The target is an AMP-binding protein from Streptomyces sp. JV184, possibly just one domain of it, and the binder is a 113-residue nanobody.

Target sequence: MSWTYGELNARANRLARELVRRGVGPESLVGLALPRSAELVVGMLGILKSGAGYLPIDPRYPSKRLDFVLSEARPQWLLTDAATADVLPKGEIP

Starting nanobody: QVQLQESGGGLVQPGGSLRLSCAASGTNYIFVYLGWYRQAPGKERELVASISVFDPPKYAESVEGRFTISRDNVKNTLYLQMNSLKPEDTAMYYCRDRDATSWGQGTQVTVSS

The two are predicted to dock like this:
Amino acid sequence: MSWTYGELNARANRLARELVRRGVGPESLVGLALPRSAELVVGMLGILKSGAGYLPIDPRYPSKRLDFVLSEARPQWLLTDAATADVLPKGEIP
Amino acid sequence: QVQLQESGGGLVQPGGSLRLSCAASGTNYIFVYLGWYRQAPGKERELVASISVFDPPKYAESVEGRFTISRDNVKNTLYLQMNSLKPEDTAMYYCRDRDATSWGQGTQVTVSS
Repeated sequence: MSWTYGELNARANRLARELVRRGVGPESLVGLALPRSAELVVGMLGILKSGAGYLPIDPRYPSKRLDFVLSEARPQWLLTDAATADVLPKGEIP
Repeated sequence: QVQLQESGGGLVQPGGSLRLSCAASGTNYIFVYLGWYRQAPGKERELVASISVFDPPKYAESVEGRFTISRDNVKNTLYLQMNSLKPEDTAMYYCRDRDATSWGQGTQVTVSS
């Protein structure tokens, strides 16, 4: 499925408003863990439109690397789907 | 492994209302697509309502105008407001991501005169 520029922009604006309602703003960091897709692109744009930075999370990277990135960056929210979330690392707290 | 937990079901008379809740415990995840599904005894599971962070809500024709799906962004909780309930709405109701491969416990809604 492909989207026109206008459709991408409308969806990104909707996501941006959703993020702002969740307290996201210029000092926020939002993680982005989605497959390569139109949704990933709209996710990036929506996060940027909300004023926040985005943190790309690629589930294909080694789990220790992903765990390190998430534990260091500590994003306020993680925008994801269930399939991707299920393969992300679960850290243990000593 | 993120767990979505359904609640709010019960026994109600025809024409009554219920509000179902779906909470993601212990997580700061925003699932891009979430939905309410239902399965009546002897029938296939069906999508009742869906919501995404990208598009307006969508509803099955059988519930359009009677059910409303919404999110509480502060609590990270999904709701299904069910009004004008009919005996045909009797089912186990499930909340899940579009791409999830397993079902939770669900919450029973029974509409009986």

The site combines a target strand (L78 to T80), the loops around it and several helices, which contribute R11, R14, L15, R22, E39 and A82. The nanobody's CDR1 pairs with the strand backbone to backbone, CDR2 meets the helix carrying R11 and L15, and CDR3 sits beside target D81. Numbering is sequential along each chain, not by an antibody scheme.

All structures and binding changes here are computed, and none has been checked by measurement. Substitutions are always in the binder, and "the parent" is the best design so far.

## Variant 1: V53I and F54Y

With V53I and F54Y, predicted binding comes out weaker than for the parent. In CDR2, I53 still touches target L15 and reaches E18, but loses valine's backbone hydrogen bond to L15. Y54 keeps target R11, E39 and V42 while giving up L15, and binder Y33 loses its hydrogen bond to E39. New polar contacts with target R14 apparently do not compensate for a poorer fit.

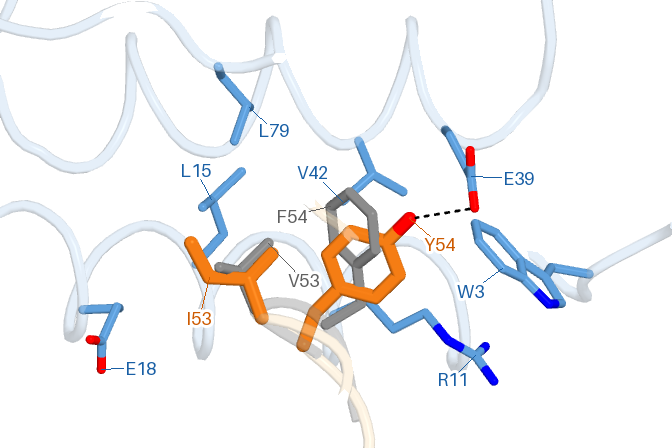
V53I and F54Y near target R11, L15, E18, E39 and V42, with old side chains gray, new ones orange and target residues blue. The close-ups each come from a single predicted structure, whose polar contacts are dashed; only those that persist from model to model count as bonds in the text.

## Variant 2: V53N and D55E

V53N with D55E gives a far looser binder in the prediction. E55 keeps the salt bridge that aspartate makes with target R11. N53 gains a hydrogen bond to target E18 but loses the backbone bond to L15. A polar amide may sit poorly against that leucine, although the two substitutions are not separated here.

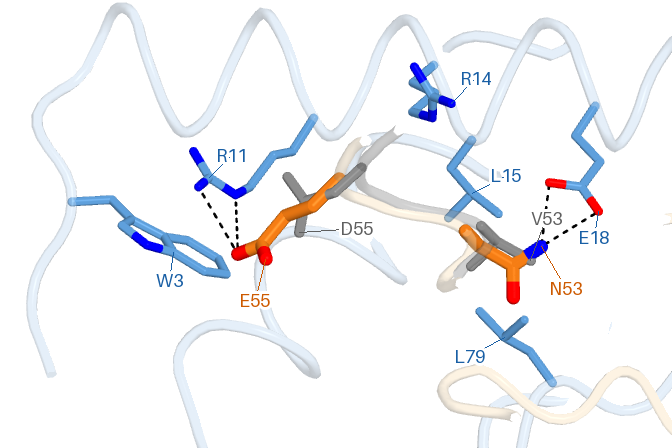
V53N and D55E near target R11, R14, L15 and E18.

## Variant 3: I30D and D55R

With I30D and D55R, the binder is expected to hold the target much less avidly. No reliable pose emerges, so only the parent's contacts offer clues. I30 lies against target R22, W77 and L79 while its backbone pairs with the strand, and aspartate would put a charge in that largely nonpolar spot. R55 would turn the attraction to target R11 into repulsion.

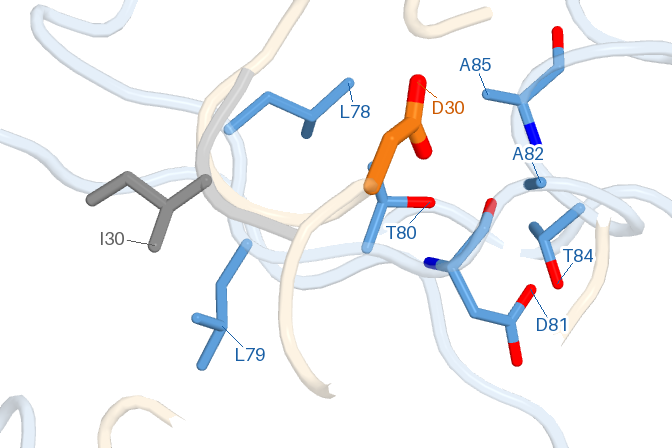
I30D laid onto the parent's pose, near target L78, L79 and T80.

## Variant 4: F31R and D99N

As for F31R and D99N, the binder ends up with worse predicted binding. In CDR3, N99 replaces a like-charge encounter with target D81 by a hydrogen bond, which looks helpful. However, the F31 ring covers target T80, D81 and A82, whereas arginine only grazes T80, and binder Y29 loses target A85. The lost packing probably outweighs the relief of repulsion.

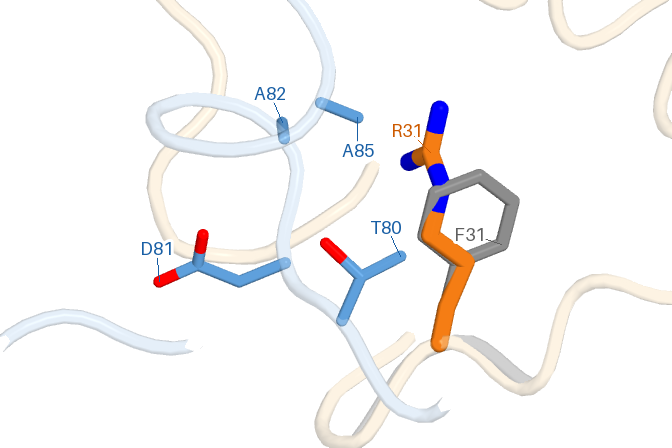
F31R near target T80, D81, A82 and A85.

## Variant 5: V32I and D99S

With V32I and D99S, computed binding comes out stronger. I32 keeps valine's contacts with target L34 and L79 and its backbone bond to T80, and the longer side chain also reaches E39. S99 removes the negative charge beside target D81, rests against that residue and hydrogen-bonds to the backbone of A82 and A83. Either change could account for the gain, and both are carried forward in the new parent.

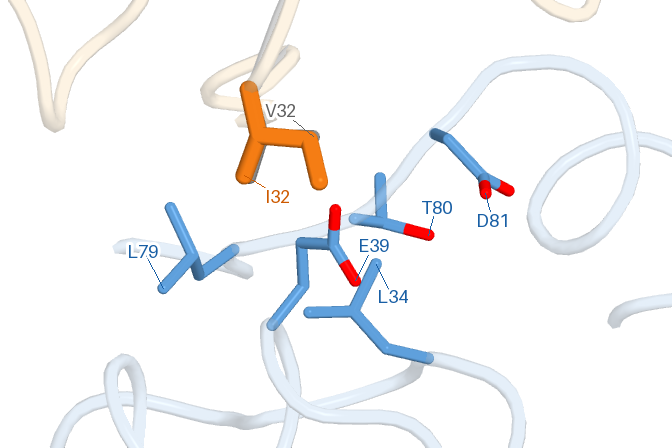
V32I near target L34, E39, L79 and T80.

## Variant 6: F31V and D55G

F31V with D55G makes a far looser predicted binder than the parent. Valine is hydrophobic but too short to span the ring's patch, and touches only target D81. Glycine gives up the salt bridge to target R11 and merely brushes R14. Binder P56, N76 and S99 also lose contacts, suggesting that the loosening spreads across the site.

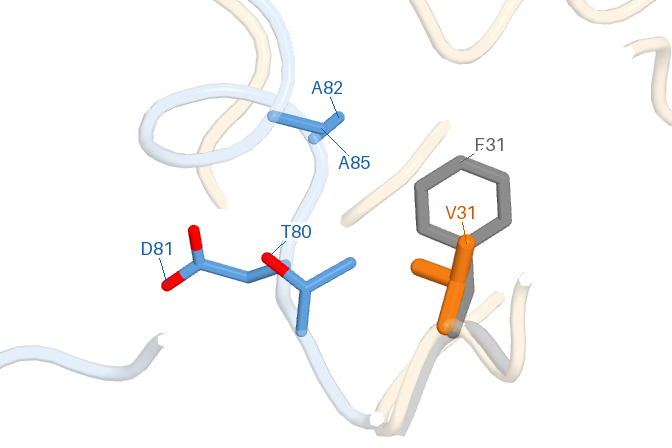
F31V near target T80, D81 and A82.

## Variant 7: Y29V and I32F

With Y29V and I32F, the binder is expected to bind about as avidly as before. V29 retains target L78 but loses tyrosine's reach to T80 and A85. F32 keeps the isoleucine's contacts and adds target L32. Elsewhere, new salt bridges to target R14 and E18 appear, while binder F54 loses L15 and E39. Gains and losses may simply cancel, and the parent stays.

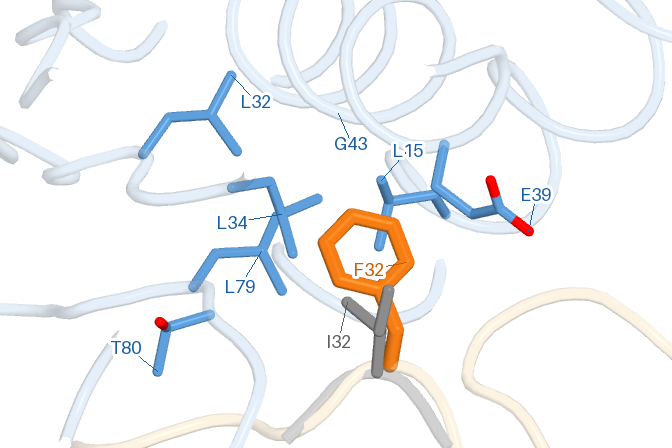
I32F near target L32, L34, E39 and L79.

## Variant 8: P56Y and D97Y

As for P56Y and D97Y, the binder ends up binding far worse in the prediction, with no dependable pose. In the parent, P56 rests against target R14, while D97 touches D81 and A82 and hydrogen-bonds to the A82 backbone. Tyrosines may be too bulky for these places, and losing proline could also relax the shape of CDR2.

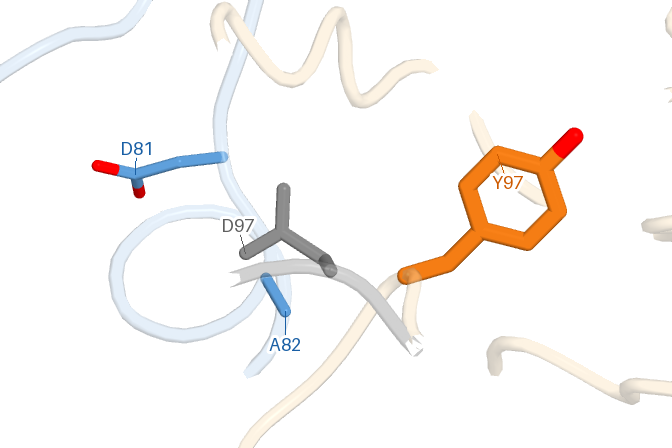
D97Y laid onto the parent's pose, near target D81 and A82.

## Variant 9: F31N and F54A

With F31N and F54A, predicted binding comes out far weaker, and the complex cannot be modelled with confidence. Two aromatic rings go at once: F31 from the target's T80 to A82 patch, and F54 from among R11, L15, E39 and V42. Neither small replacement is likely to bury comparable surface.

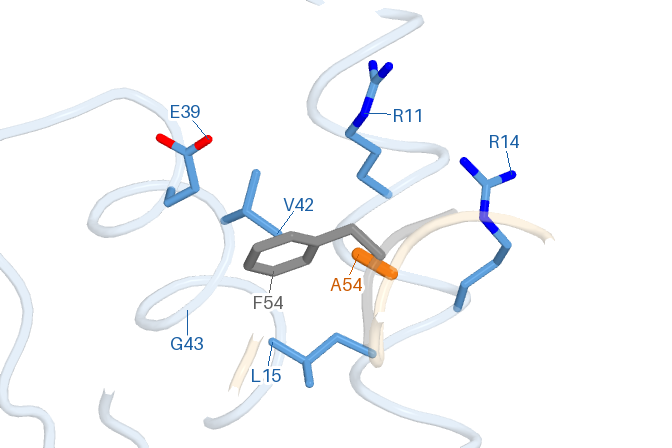
F54A near target R11, L15, E39 and V42.

## Variant 10: D97W and S99Y

D97W with S99Y yields a much looser binder by computation. W97 touches target A82 but loses D81 and the backbone hydrogen bond. Y99 finds no lasting contact, so serine's hydrogen bonds go too, and binder R98 loses a salt bridge to target E39. CDR1 picks up some packing, but large rings seem a poor trade for small polar groups that reach the target backbone.

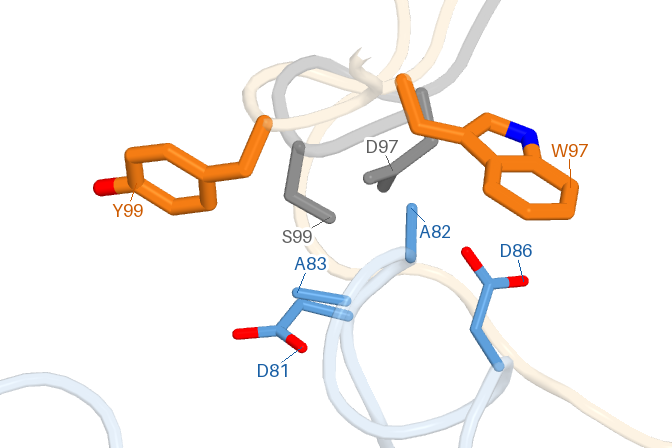
D97W and S99Y near target D81, A82, A83 and D86.

## Variant 11: N28G and I30G

With N28G and I30G, the binder is expected to bind far less avidly, and its placement is uncertain. In the parent, N28 hydrogen-bonds to the backbone of target P75 and Q76 and leans on W77, and both binder residues pair with the target strand. Glycine can still make backbone bonds, but it removes the side-chain contacts and probably leaves CDR1 too flexible to pair well.

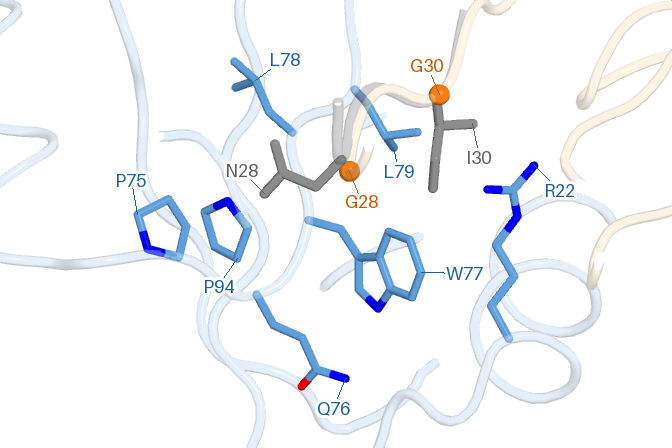
N28G and I30G near target R22, P75, Q76, W77, L78 and L79.

## Variant 12: D55E and A100V

As for D55E and A100V, the binder ends up with better predicted binding. E55 preserves the salt bridge to target R11. Where A100 only skims target A82, valine sits against both A82 and A83, a good nonpolar match. Binder V2 also gains contacts with target A85 and D86, although binder N73 loses its hydrogen bond to R22.

The contacts point toward the valine, but it is never tried alone. Glutamate's presence here also suggests that V53N was the main trouble in variant 2. Both substitutions pass into the new parent.

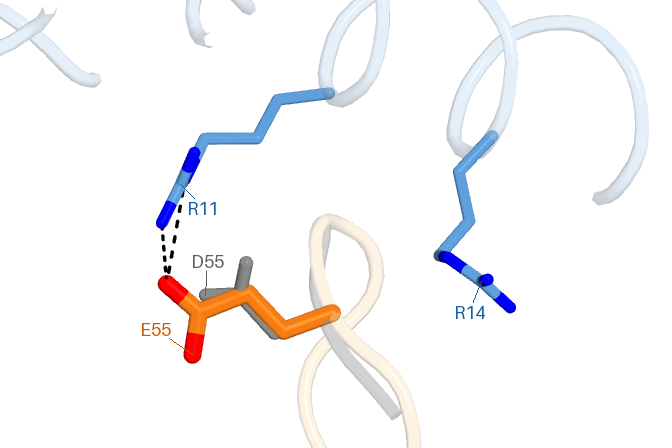
D55E near target R11 and R14.

## Variant 13: V53T and F54K

With V53T and F54K, computed binding comes out far weaker, and no trustworthy pose is found. Threonine has valine's shape but brings a hydroxyl to target L15. Lysine could in principle pair with target E39, but it would also put positive charge near R11 and remove the ring from L15 and V42.

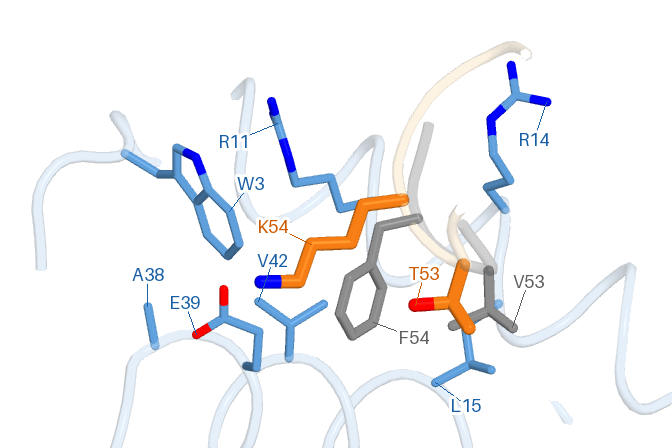
V53T and F54K laid onto the parent's pose, near target R11, L15, E39 and V42.

## Variant 14: F31Q and D97Y

F31Q with D97Y is predicted to be a far looser binder, again without a settled pose. Both parent residues touch target D81 and A82, so this patch presumably suffers from two sides. Glutamine lacks the flat nonpolar face of phenylalanine, and tyrosine may not fit where aspartate sits.

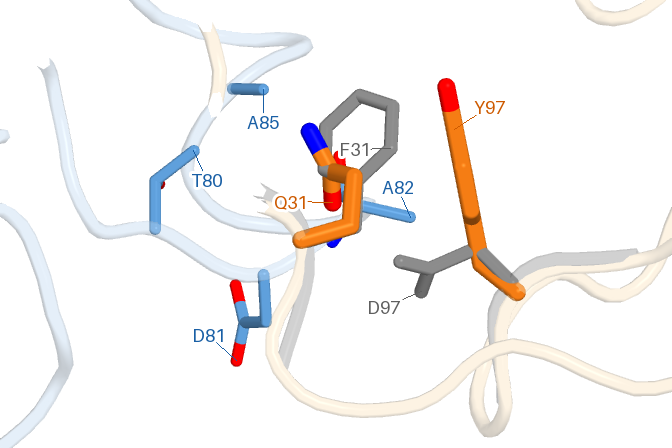
F31Q and D97Y near target T80, D81, A82 and A85.

## Variant 15: F31S and P56Q

With F31S and P56Q, the binder is expected to bind much less avidly. Serine hardly reaches target T80, leaving the ring's patch uncovered, and glutamine makes no steady contact where proline meets target R14. Binder V2, N28 and N76 lose contacts too, consistent with a generally poorer seating.

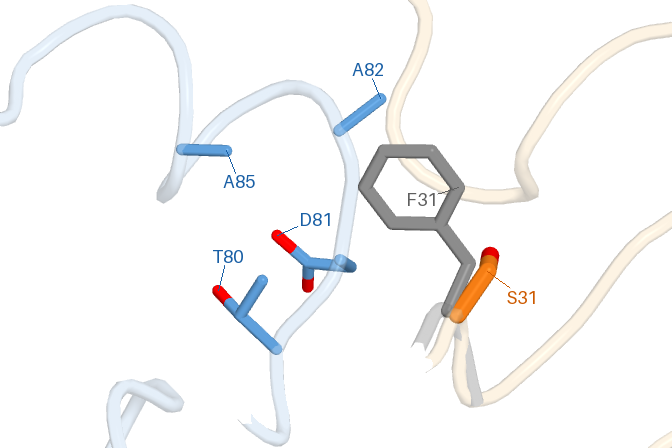
F31S near target T80, D81 and A82.

## Variant 16: F31D and V53L

As for F31D and V53L, predicted binding ends up far worse, with no credible pose. D31 would replace the ring with a negative charge beside target D81. Leucine stays hydrophobic against target L15, but its different shape may disturb the backbone bond there.

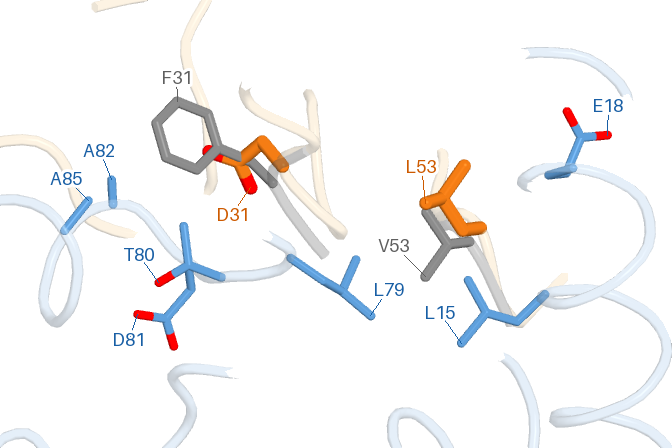
F31D and V53L near target L15, E18, T80, D81 and A82.

## Variant 17: D97E and S99G

With D97E and S99G, modelled binding comes out weaker than for the parent. E97 reproduces aspartate's contacts with target D81 and A82. G99 has no hydroxyl and makes no stable contact, while binder V100 loses target A83 and binder V2 loses A85. This suggests that serine does more than remove a charge, perhaps helping to seat its neighbors.

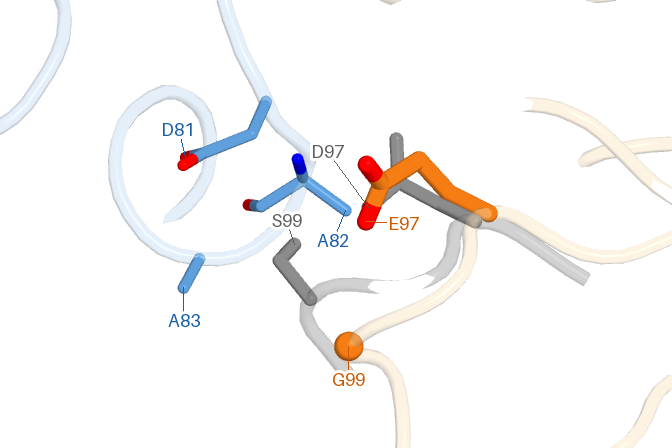
D97E and S99G near target D81, A82 and A83.

## What this target wants

The best design is variant 12, which carries V32I, D55E, D99S and A100V and is predicted to bind better than the starting nanobody.

Final sequence: QVQLQESGGGLVQPGGSLRLSCAASGTNYIFIYLGWYRQAPGKERELVASISVFEPPKYAESVEGRFTISRDNVKNTLYLQMNSLKPEDTAMYYCRDRSVTSWGQGTQVTVSS

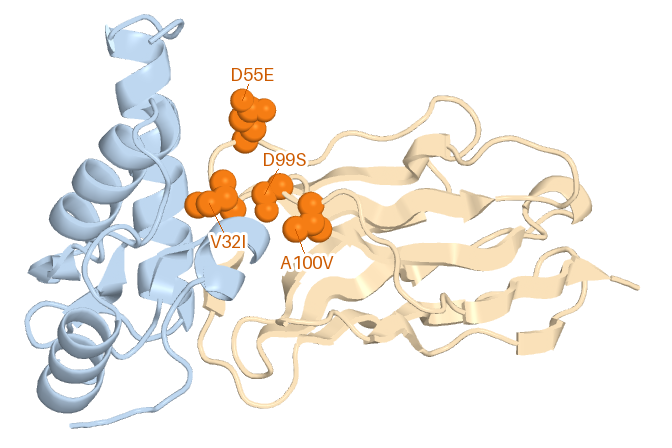
The whole final complex, with the target pale blue, the binder pale orange and side chains that differ from the start as orange spheres.

Every variant changes two residues, so preferences at single positions are inferences. The predictions favor a CDR1 that pairs with target L78 to T80, supported by binder N28, a hydrophobic I30 and the F31 ring over target T80 to A82. Every variant lacking that ring fares worse. Position 32 suits a hydrophobic side chain against target L34 and L79, with some latitude in size.

In CDR2, they favor compact V53 against target L15, F54 between L15 and V42, an acid at 55 facing R11, and P56 against R14. In CDR3, they favor an acid at 97 and serine at 99, both bonding to the target backbone, with valine at 100 against target A82 and A83.

The changes to avoid, on these predictions, are polar or charged replacements at binder positions 30, 31, 53 and 54, positive charge facing target R11, large aromatics at 97 or 99, and glycines in place of side chains that hold the interface.